Interviewer: The target is a DUF3168 domain-containing protein: MSVRENIASNLLSVISAISSPDIIKATRQPFQLDELSDKQYPAVIVQTSEETREDQELGDGARTRIGTIDFVILGFVKGAEVNIDTKRNELITAIETALESDITRSSNALDTEVTSVETDEGTLFPIGGIRMVVRCTYEFQAGTP

The starting design is an 85-residue minibinder: SREERRRAYRRRIVAFMRRVIARIERGIERGEDPEKLLERAEKMIQIISNILEANPGDNSEFIRNMKEAYERFKALEERLKALNQ

Computed backbone of the complex, before any changes:
């Protein structure tokens, strides 16, 4: 298993285990929102995104490299006008807390950082959407397939 | 250019090391598990040691910053070992 795949799998596992709010559907597969019943919210998609591997070495002959990989987390809640923004914020906080419980992604990464948090502008009401970018930094060896 | 990308990459590595130092320091303040924090510090020490060993005699700003980070992680390692007793 690649470091990339191990990190993606860990992120899904950690998010799936969130219980406050209880994450009803967590997946790495895209889905259409009209396929979800009301009982399947909150729902979360974890997607692998951009990865940066620099081919520059960290010194003469050194094979050690430090790369980054971004994951996009899309979250969806359902609610009423009075509480939809609160539900978006609660989901964001729950994901942040879950990621902080294991910064190293079961020793696959050196660090996990949330670099961006965005909420929708209400155009999906009664669905509230969130988008988070999670950056994981990891060590690899140059020239290793 | 290639040299510009190399300098940018090196700056990102230094910034990354400093962020990890700050996170471990905050973890100590918050009472997070010292054994987990120690494991992080020791991993970072190993990585920096590998970089320094590959660059004997290098006097670049990057290597000086790596040596500084190494000493900061060693200090955190000592603090964390004391907390684990």
């Amino acid at each position: 298993m690649s470091v990339r795949e191990n990190i993606a799998s860990n992120l899904l596992s950690v998010i799936s285990a969130i219980s406050s709010p209880d994450i009803i559907k967590a997946t790495r597969q895209p889905f259409q929102l009209d396929e979800l019943s009301d009982k399947q919210y909150p729902a979360v998609i974890v997607q692998t995104s951009e990865e940066t591997r620099e081919d520059q070495e960290l010194g003469d002959g050194a094979r050690t490299r430090i790369g980054t990989i971004d994951f996009v987390i899309l979250g969806f809640v359902k609610g009423a006008e009075v509480n939809i923004d609160t539900k978006r914020n609660e989901l964001i906080t729950a994901i942040e807390t879950a990621l902080e419980s294991d910064i190293t992604r079961s020793s696959n990464a050196l660090d996990t950082e949330v670099t961006s948090v965005e909420t929708d502008e209400g155009t999906l009401f009664p669905i509230g959407g969130i988008r988070m970018v999670v950056r994981c930094t990891y060590e690899f060896q140059a020239g290793t397939p | 250019s290639r040299e510009e990308r190399r300098r940018a990459y090196r700056r990102r590595i230094v910034a990354f090391m400093r962020r990890v130092i700050a996170r471990i320091e905050r973890g100590i303040e918050r009472g997070e598990d010292p054994e987990k924090l120690l494991e992080r510090a020791e991993k970072m020490i190993q990585i920096i040691s590998n970089i320094l060993e590959a660059n004997p005699g290098d006097n670049s700003e990057f290597i000086r910053n790596m040596k500084e980070a190494y000493e900061r992680f060693k200090a955190l390692e000592e603090r964390l070992k004391a907390l684990n007793q």

Where do they meet?

Designer: Two binder helices cover target strands and loops, where hydrophobic Leu58, Ile66, Ile103 and Leu110 lie among acidic Glu54, Glu100, Asp111, Glu113 and Glu139. All structures and outcomes here are computed predictions, untested by experiment. Each mutant is compared with the baseline, the best design so far, and its edits carry forward only if it becomes the new baseline.

Interviewer: What does Tyr9Phe do in helix 1?

Designer: Tyr9 rests against target Glu54 and Leu58 and hydrogen-bonds to Ile66's backbone. The edit is predicted to be tolerated, leaving the baseline unchanged. Phenylalanine contacts target Thr52, Arg53 and Glu54, so the hydroxyl seems dispensable.

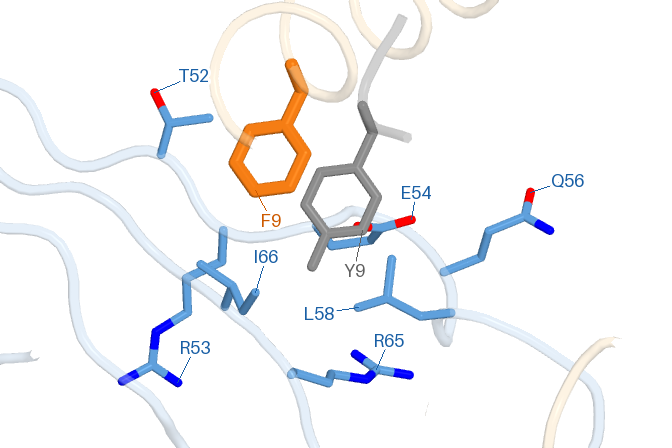
Tyr9Phe, with the old side chain gray, the new one orange, and target residues including Glu54, Leu58 and Ile66 blue. In every panel, a dashed line is a polar contact in that particular model; the text goes by what most predictions agree on, which may be fewer bonds.

Interviewer: And Lys43Arg, in helix 2?

Designer: Lys43 touches target Leu110 and forms a salt bridge with Glu139. Computed binding goes down. Arginine keeps the leucine contact but loses the bridge, suggesting that the charge must be precisely placed.

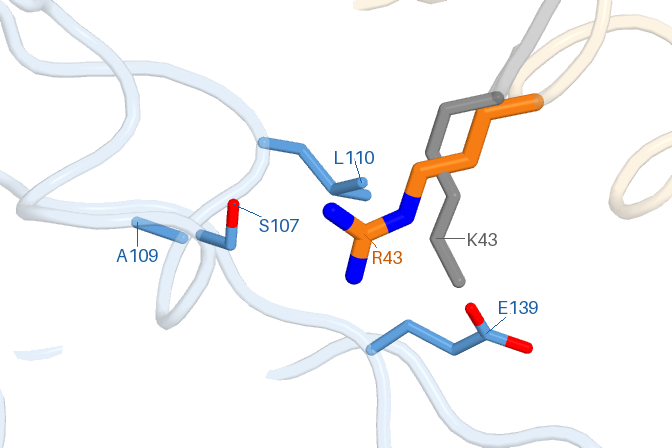
Lys43Arg beside target Leu110 and Glu139.

Interviewer: What about Phe16Tyr with Ile47Leu?

Designer: Phe16, in helix 1, contacts target Leu110, Asp111 and Thr137; Ile47, in helix 2, contacts target Leu110 and Glu139. This mutant is predicted to bind far more weakly. It has no reliable placement, and neither edit can be blamed separately.

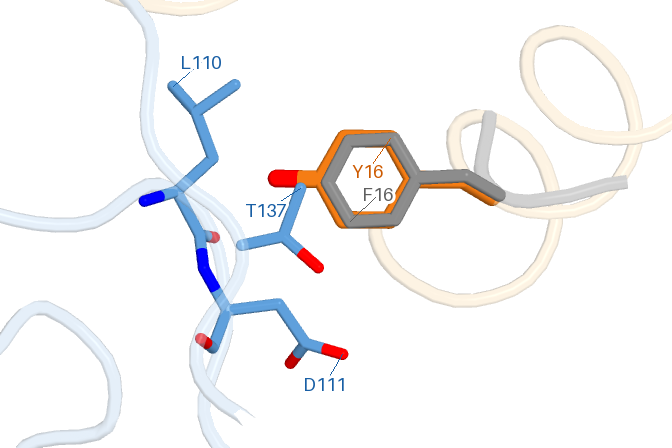
Phe16Tyr near target Leu110, Asp111 and Thr137.

Interviewer: How does Tyr9Gln fare?

Designer: It replaces the ring lying against target Glu54 and Leu58. Computed binding drops sharply, and the pose becomes uncertain. Since phenylalanine is tolerated, the ring's broad packing surface probably matters.

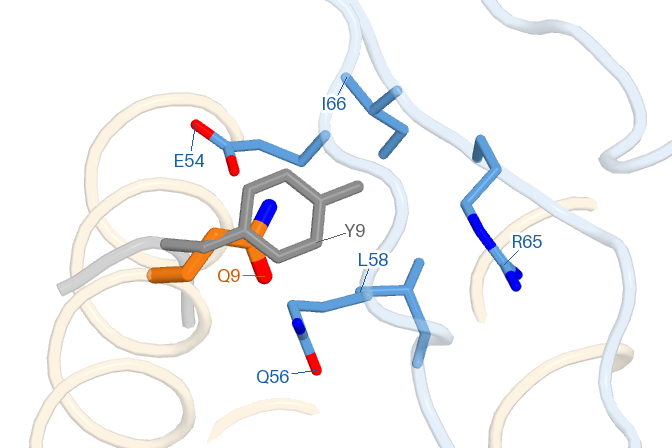
Tyr9Gln overlaid on the baseline pose, with target Glu54, Leu58 and Ile66.

Interviewer: And Arg23Thr with Met44Leu?

Designer: Arg23, in helix 1, pairs with target Asp111 and bonds to Thr112's backbone, while Met44, in helix 2, touches target Leu110. The combination is predicted to be severely damaging. No dependable pose emerges, and either edit could be responsible.

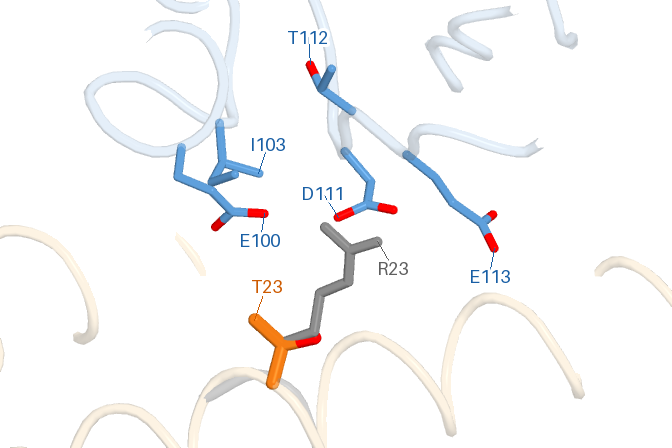
Arg23Thr overlaid on the baseline pose, with target Asp111 and Thr112.

Interviewer: What happens with Asn55Arg?

Designer: Asn55, in the loop after helix 2, touches target Gly59 and bonds to the backbone of Leu58 and Asp60. Computed binding falls steeply. The mutant's placement is unclear, but arginine may be too long to fit against that loop.

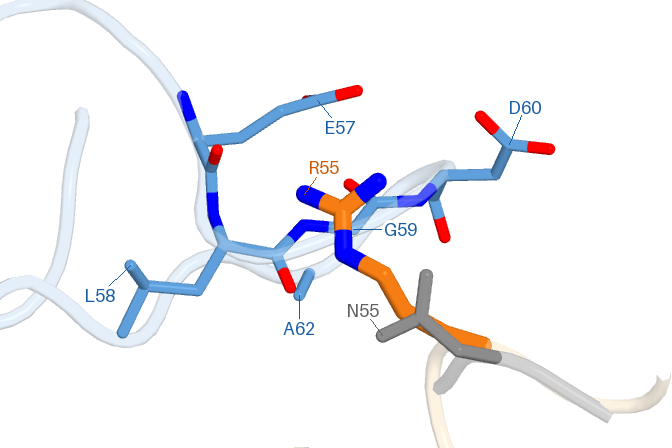
Asn55Arg overlaid on the baseline pose, with target Leu58, Gly59 and Asp60.

Interviewer: What about Arg40Lys, in helix 2?

Designer: Arg40 lies against target Ile103 and Thr104, bonds to Leu110's backbone and pairs with Asp111. The mutant is predicted to bind more weakly. Of those contacts, lysine retains only the backbone bond, so positive charge alone seems insufficient.

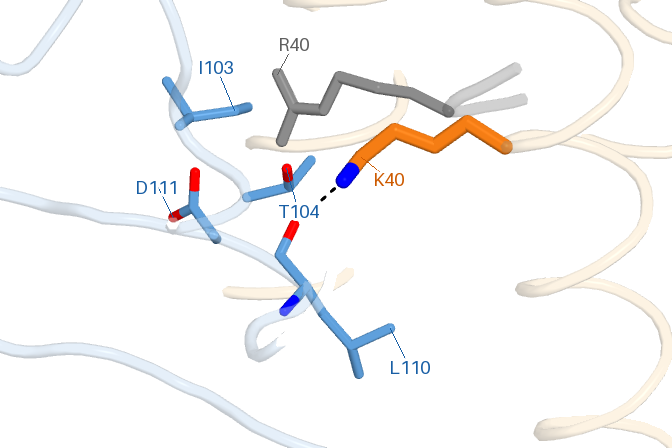
Arg40Lys with target Ile103, Thr104, Leu110 and Asp111.

Interviewer: And Arg40His?

Designer: The same arginine contacts are at stake. Computed binding goes up greatly, making this the baseline. Histidine gives up the salt bridge but keeps both the backbone bond and the packing that lysine loses. Binder Arg23 also shifts from target Asp111 and Thr112 toward Glu100. A compact ring may fit better here, though that shift could contribute.

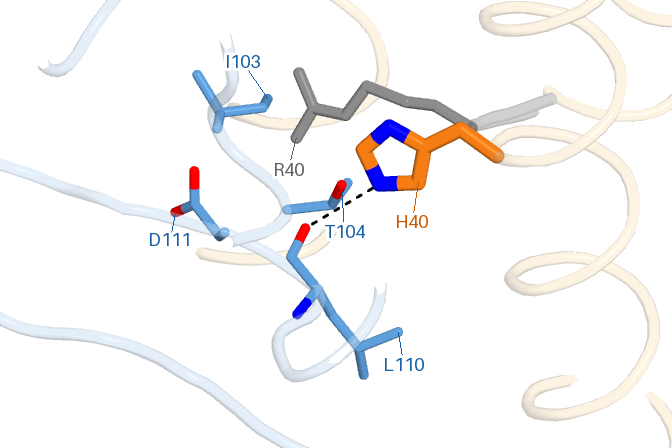
Arg40His with target Ile103, Thr104, Leu110 and Asp111.

Interviewer: What does Val20Leu do?

Designer: Val20, in helix 1, sits against target Asp111. The edit is predicted to be damaging. Leucine only grazes target Ile103 and Leu110, while binder Phe16 and Lys43 lose contact with target Ile66 and Leu110, respectively. Its extra bulk may disturb neighboring packing.

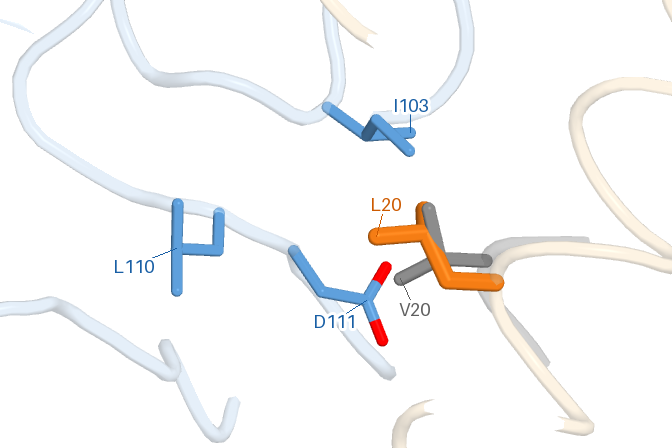
Val20Leu near target Ile103, Leu110 and Asp111.

Interviewer: And Arg30Met?

Designer: Arg30, in helix 1, makes a salt bridge with target Glu100. Computed binding is about the same, so the baseline stays. Methionine finds no lasting contact, suggesting that this bridge adds little.

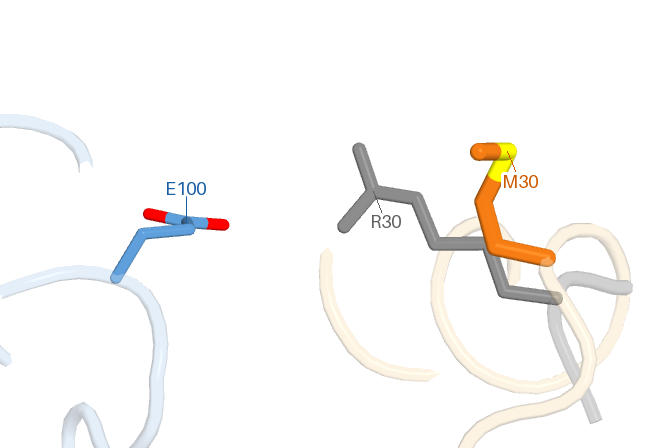
Arg30Met with target Glu100.

Interviewer: How about Arg23Asn?

Designer: Arg23 now leans on target Ile103 and Glu100, engaging the glutamate's charge and backbone. The mutant is predicted to bind much more weakly. Asparagine touches target Ile103 and bonds to Asp111, but appears too short to reach Glu100.

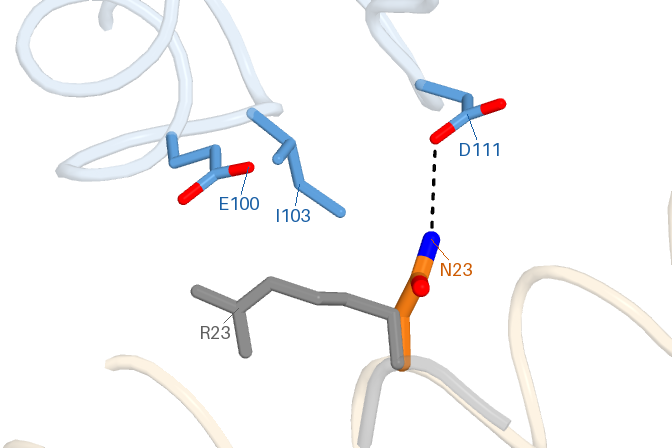
Arg23Asn near target Glu100, Ile103 and Asp111.

Interviewer: What about Asn50Lys with Ala54Lys, in helix 2?

Designer: Asn50 brushes target Thr64, and Ala54 touches target Gly59. Computed binding goes down. Lys50 pairs with target Glu139 and Lys54 meets target Ala62, but binder Asn55 loses its backbone bond and binder Glu32 approaches the like-charged target Glu100. Such costs may outweigh the gains, though neither edit is isolated.

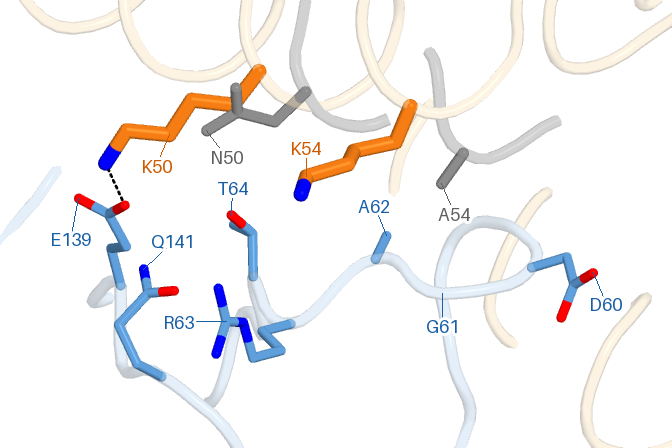
Asn50Lys and Ala54Lys near target Ala62, Thr64 and Glu139.

Interviewer: And Arg10Pro with Ile13Val, in helix 1?

Designer: Arg10 hardly reaches target Glu57, while Ile13 contacts target Leu58 and Ile66. Together the edits are predicted to be damaging. Valine keeps both partners, and proline skims target Gln56. Proline may distort the helix, but the smaller valine could also matter.

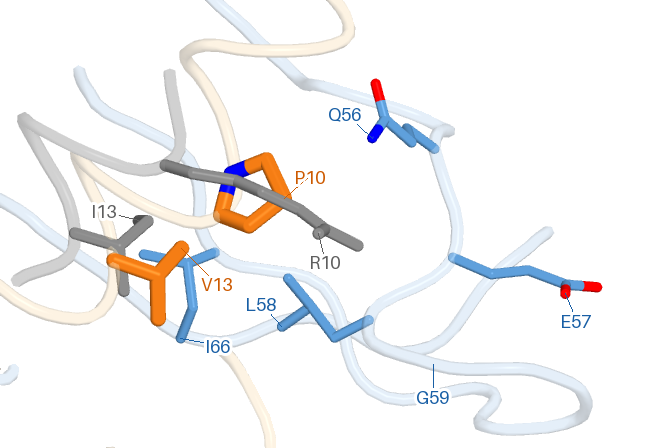
Arg10Pro and Ile13Val near target Gln56, Glu57, Leu58 and Ile66.

Interviewer: What does Asn55Tyr do?

Designer: In this baseline, Asn55 bonds to the backbone of target Leu58. Computed binding goes far down. Tyrosine keeps that bond, adds one to target Gly59 and touches Ala62, so its own contacts don't explain the result. Like arginine, it may be too bulky, and helix 1 does lose contacts with target Ile66, Glu100 and Glu113.

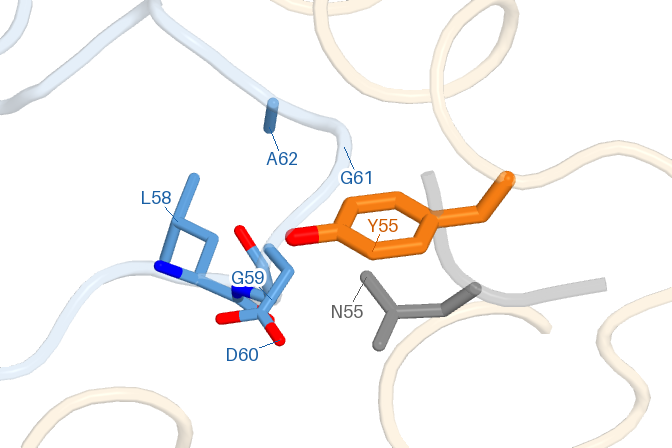
Asn55Tyr beside target Leu58, Gly59 and Ala62.

Interviewer: And Lys43Gln?

Designer: Lys43 still touches target Leu110 and pairs with Glu139. The mutant is predicted to bind far more weakly. Glutamine keeps the leucine contact and bonds to target Ala109's backbone, but cannot form the salt bridge. Both replacements here lose that bridge, which points to its importance.

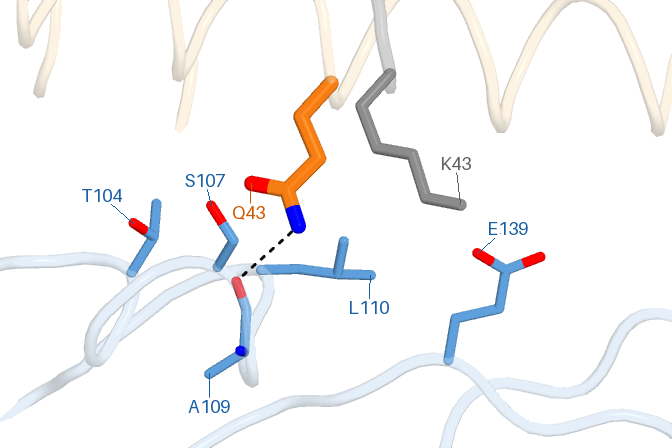
Lys43Gln near target Ala109, Leu110 and Glu139.

Interviewer: What about Arg23Tyr?

Designer: Arg23 contacts target Ile103 and Glu100, with a salt bridge to the latter. This mutant is predicted to bind more tightly and becomes the baseline. Tyrosine lies against both residues and bonds to the backbone of target Glu100 and Ser101. Reach and hydrogen bonding seem to matter more than charge.

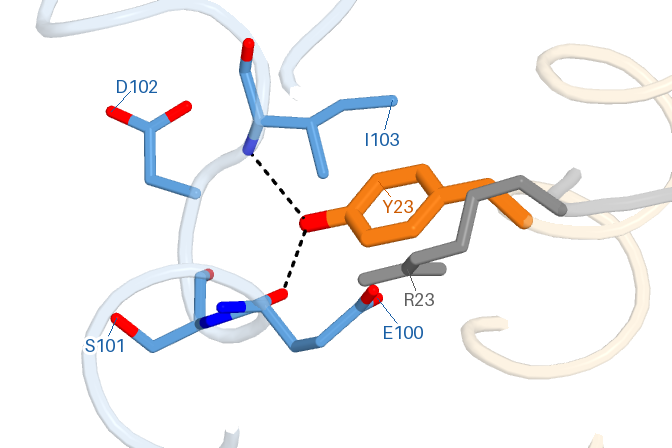
Arg23Tyr beside target Glu100, Ser101 and Ile103.

Interviewer: And Phe16Met with Tyr23Arg?

Designer: Phe16 covers target Leu110, Asp111 and Thr137, and Tyr23 makes those backbone bonds. Computed binding goes up, and both edits enter the baseline. Methionine keeps the ring's partners, Arg23 regains its bridge, and binder Ile13 gains contact with target Leu58. Only Met16 distinguishes this mutant from the earlier Arg40His baseline, so it earns the credit over that design, perhaps because a flexible chain fits more closely.

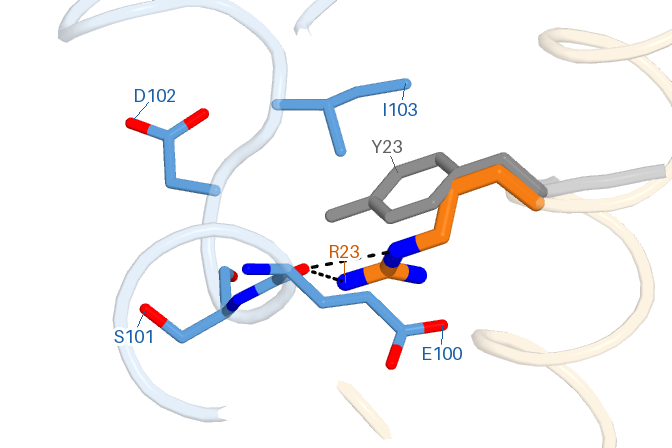
Tyr23Arg beside target Glu100, Ser101 and Ile103.

Interviewer: How does Arg6Lys fare?

Designer: Arg6, early in helix 1, just brushes target Gln56. Computed binding holds roughly steady, and the edit is not kept. Lysine touches target Glu57, apparently a minor peripheral contact.

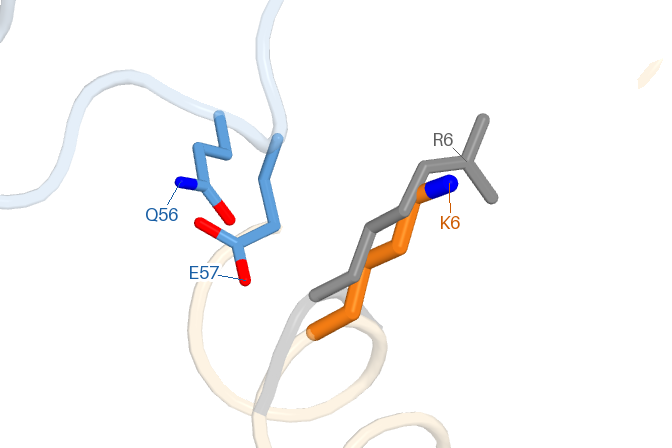
Arg6Lys near target Gln56 and Glu57.

Interviewer: What does Tyr9Phe do on this baseline?

Designer: Tyr9 contacts target Glu54, Gln56 and Leu58 and bonds to Ile66's backbone. The edit is predicted to be tolerated, without displacing the baseline. Phenylalanine rests against target Glu54, Glu57, Leu58 and Ile66, again suggesting that the ring matters more than its hydroxyl.

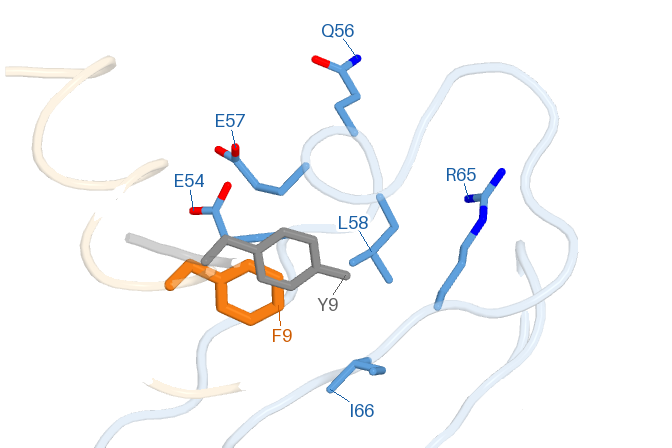
Tyr9Phe among target Glu54, Glu57, Leu58 and Ile66.

Interviewer: Which design is best overall?

Designer: The one carrying Phe16Met and Arg40His, with Arg23 restored, which is predicted to bind far more tightly than the start: SREERRRAYRRRIVAMMRRVIARIERGIERGEDPEKLLEHAEKMIQIISNILEANPGDNSEFIRNMKEAYERFKALEERLKALNQ

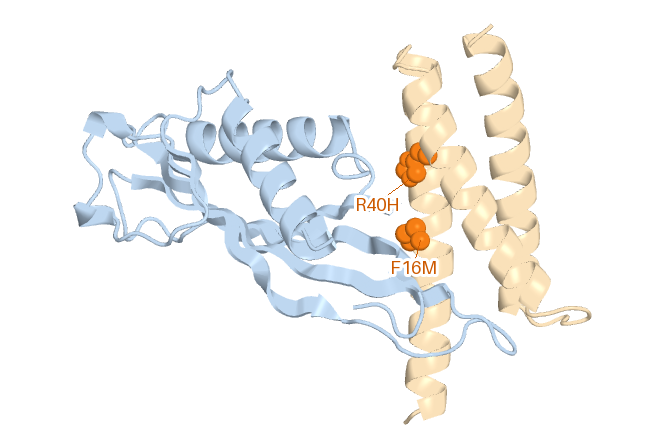
The final complex, with the target pale blue, the binder pale orange, and binder Met16 and His40 as orange spheres.

Interviewer: So what does this target want from a binder?

Designer: On helix 1, the predictions favor an aromatic ring at position 9 near target Glu54, methionine at 16 over target Leu110, and a long hydrogen-bonding side chain at 23, tyrosine or arginine, that reaches target Glu100. On helix 2, they favor histidine at 40 against target Ile103 and Thr104, and lysine at 43 paired with target Glu139. In the following loop, they prefer compact Asn55 against the target's backbone. Binder Ile13, Met44, Ile47 and Ile51 supply hydrophobic packing, though their individual contributions are unresolved.

The predictions argue against extra bulk at binder positions 20 and 55, a short side chain at 23, and removing the ring at 9. Even on this acidic surface, lysine and arginine are not interchangeable at 40 or 43, where shape appears to count as well as charge.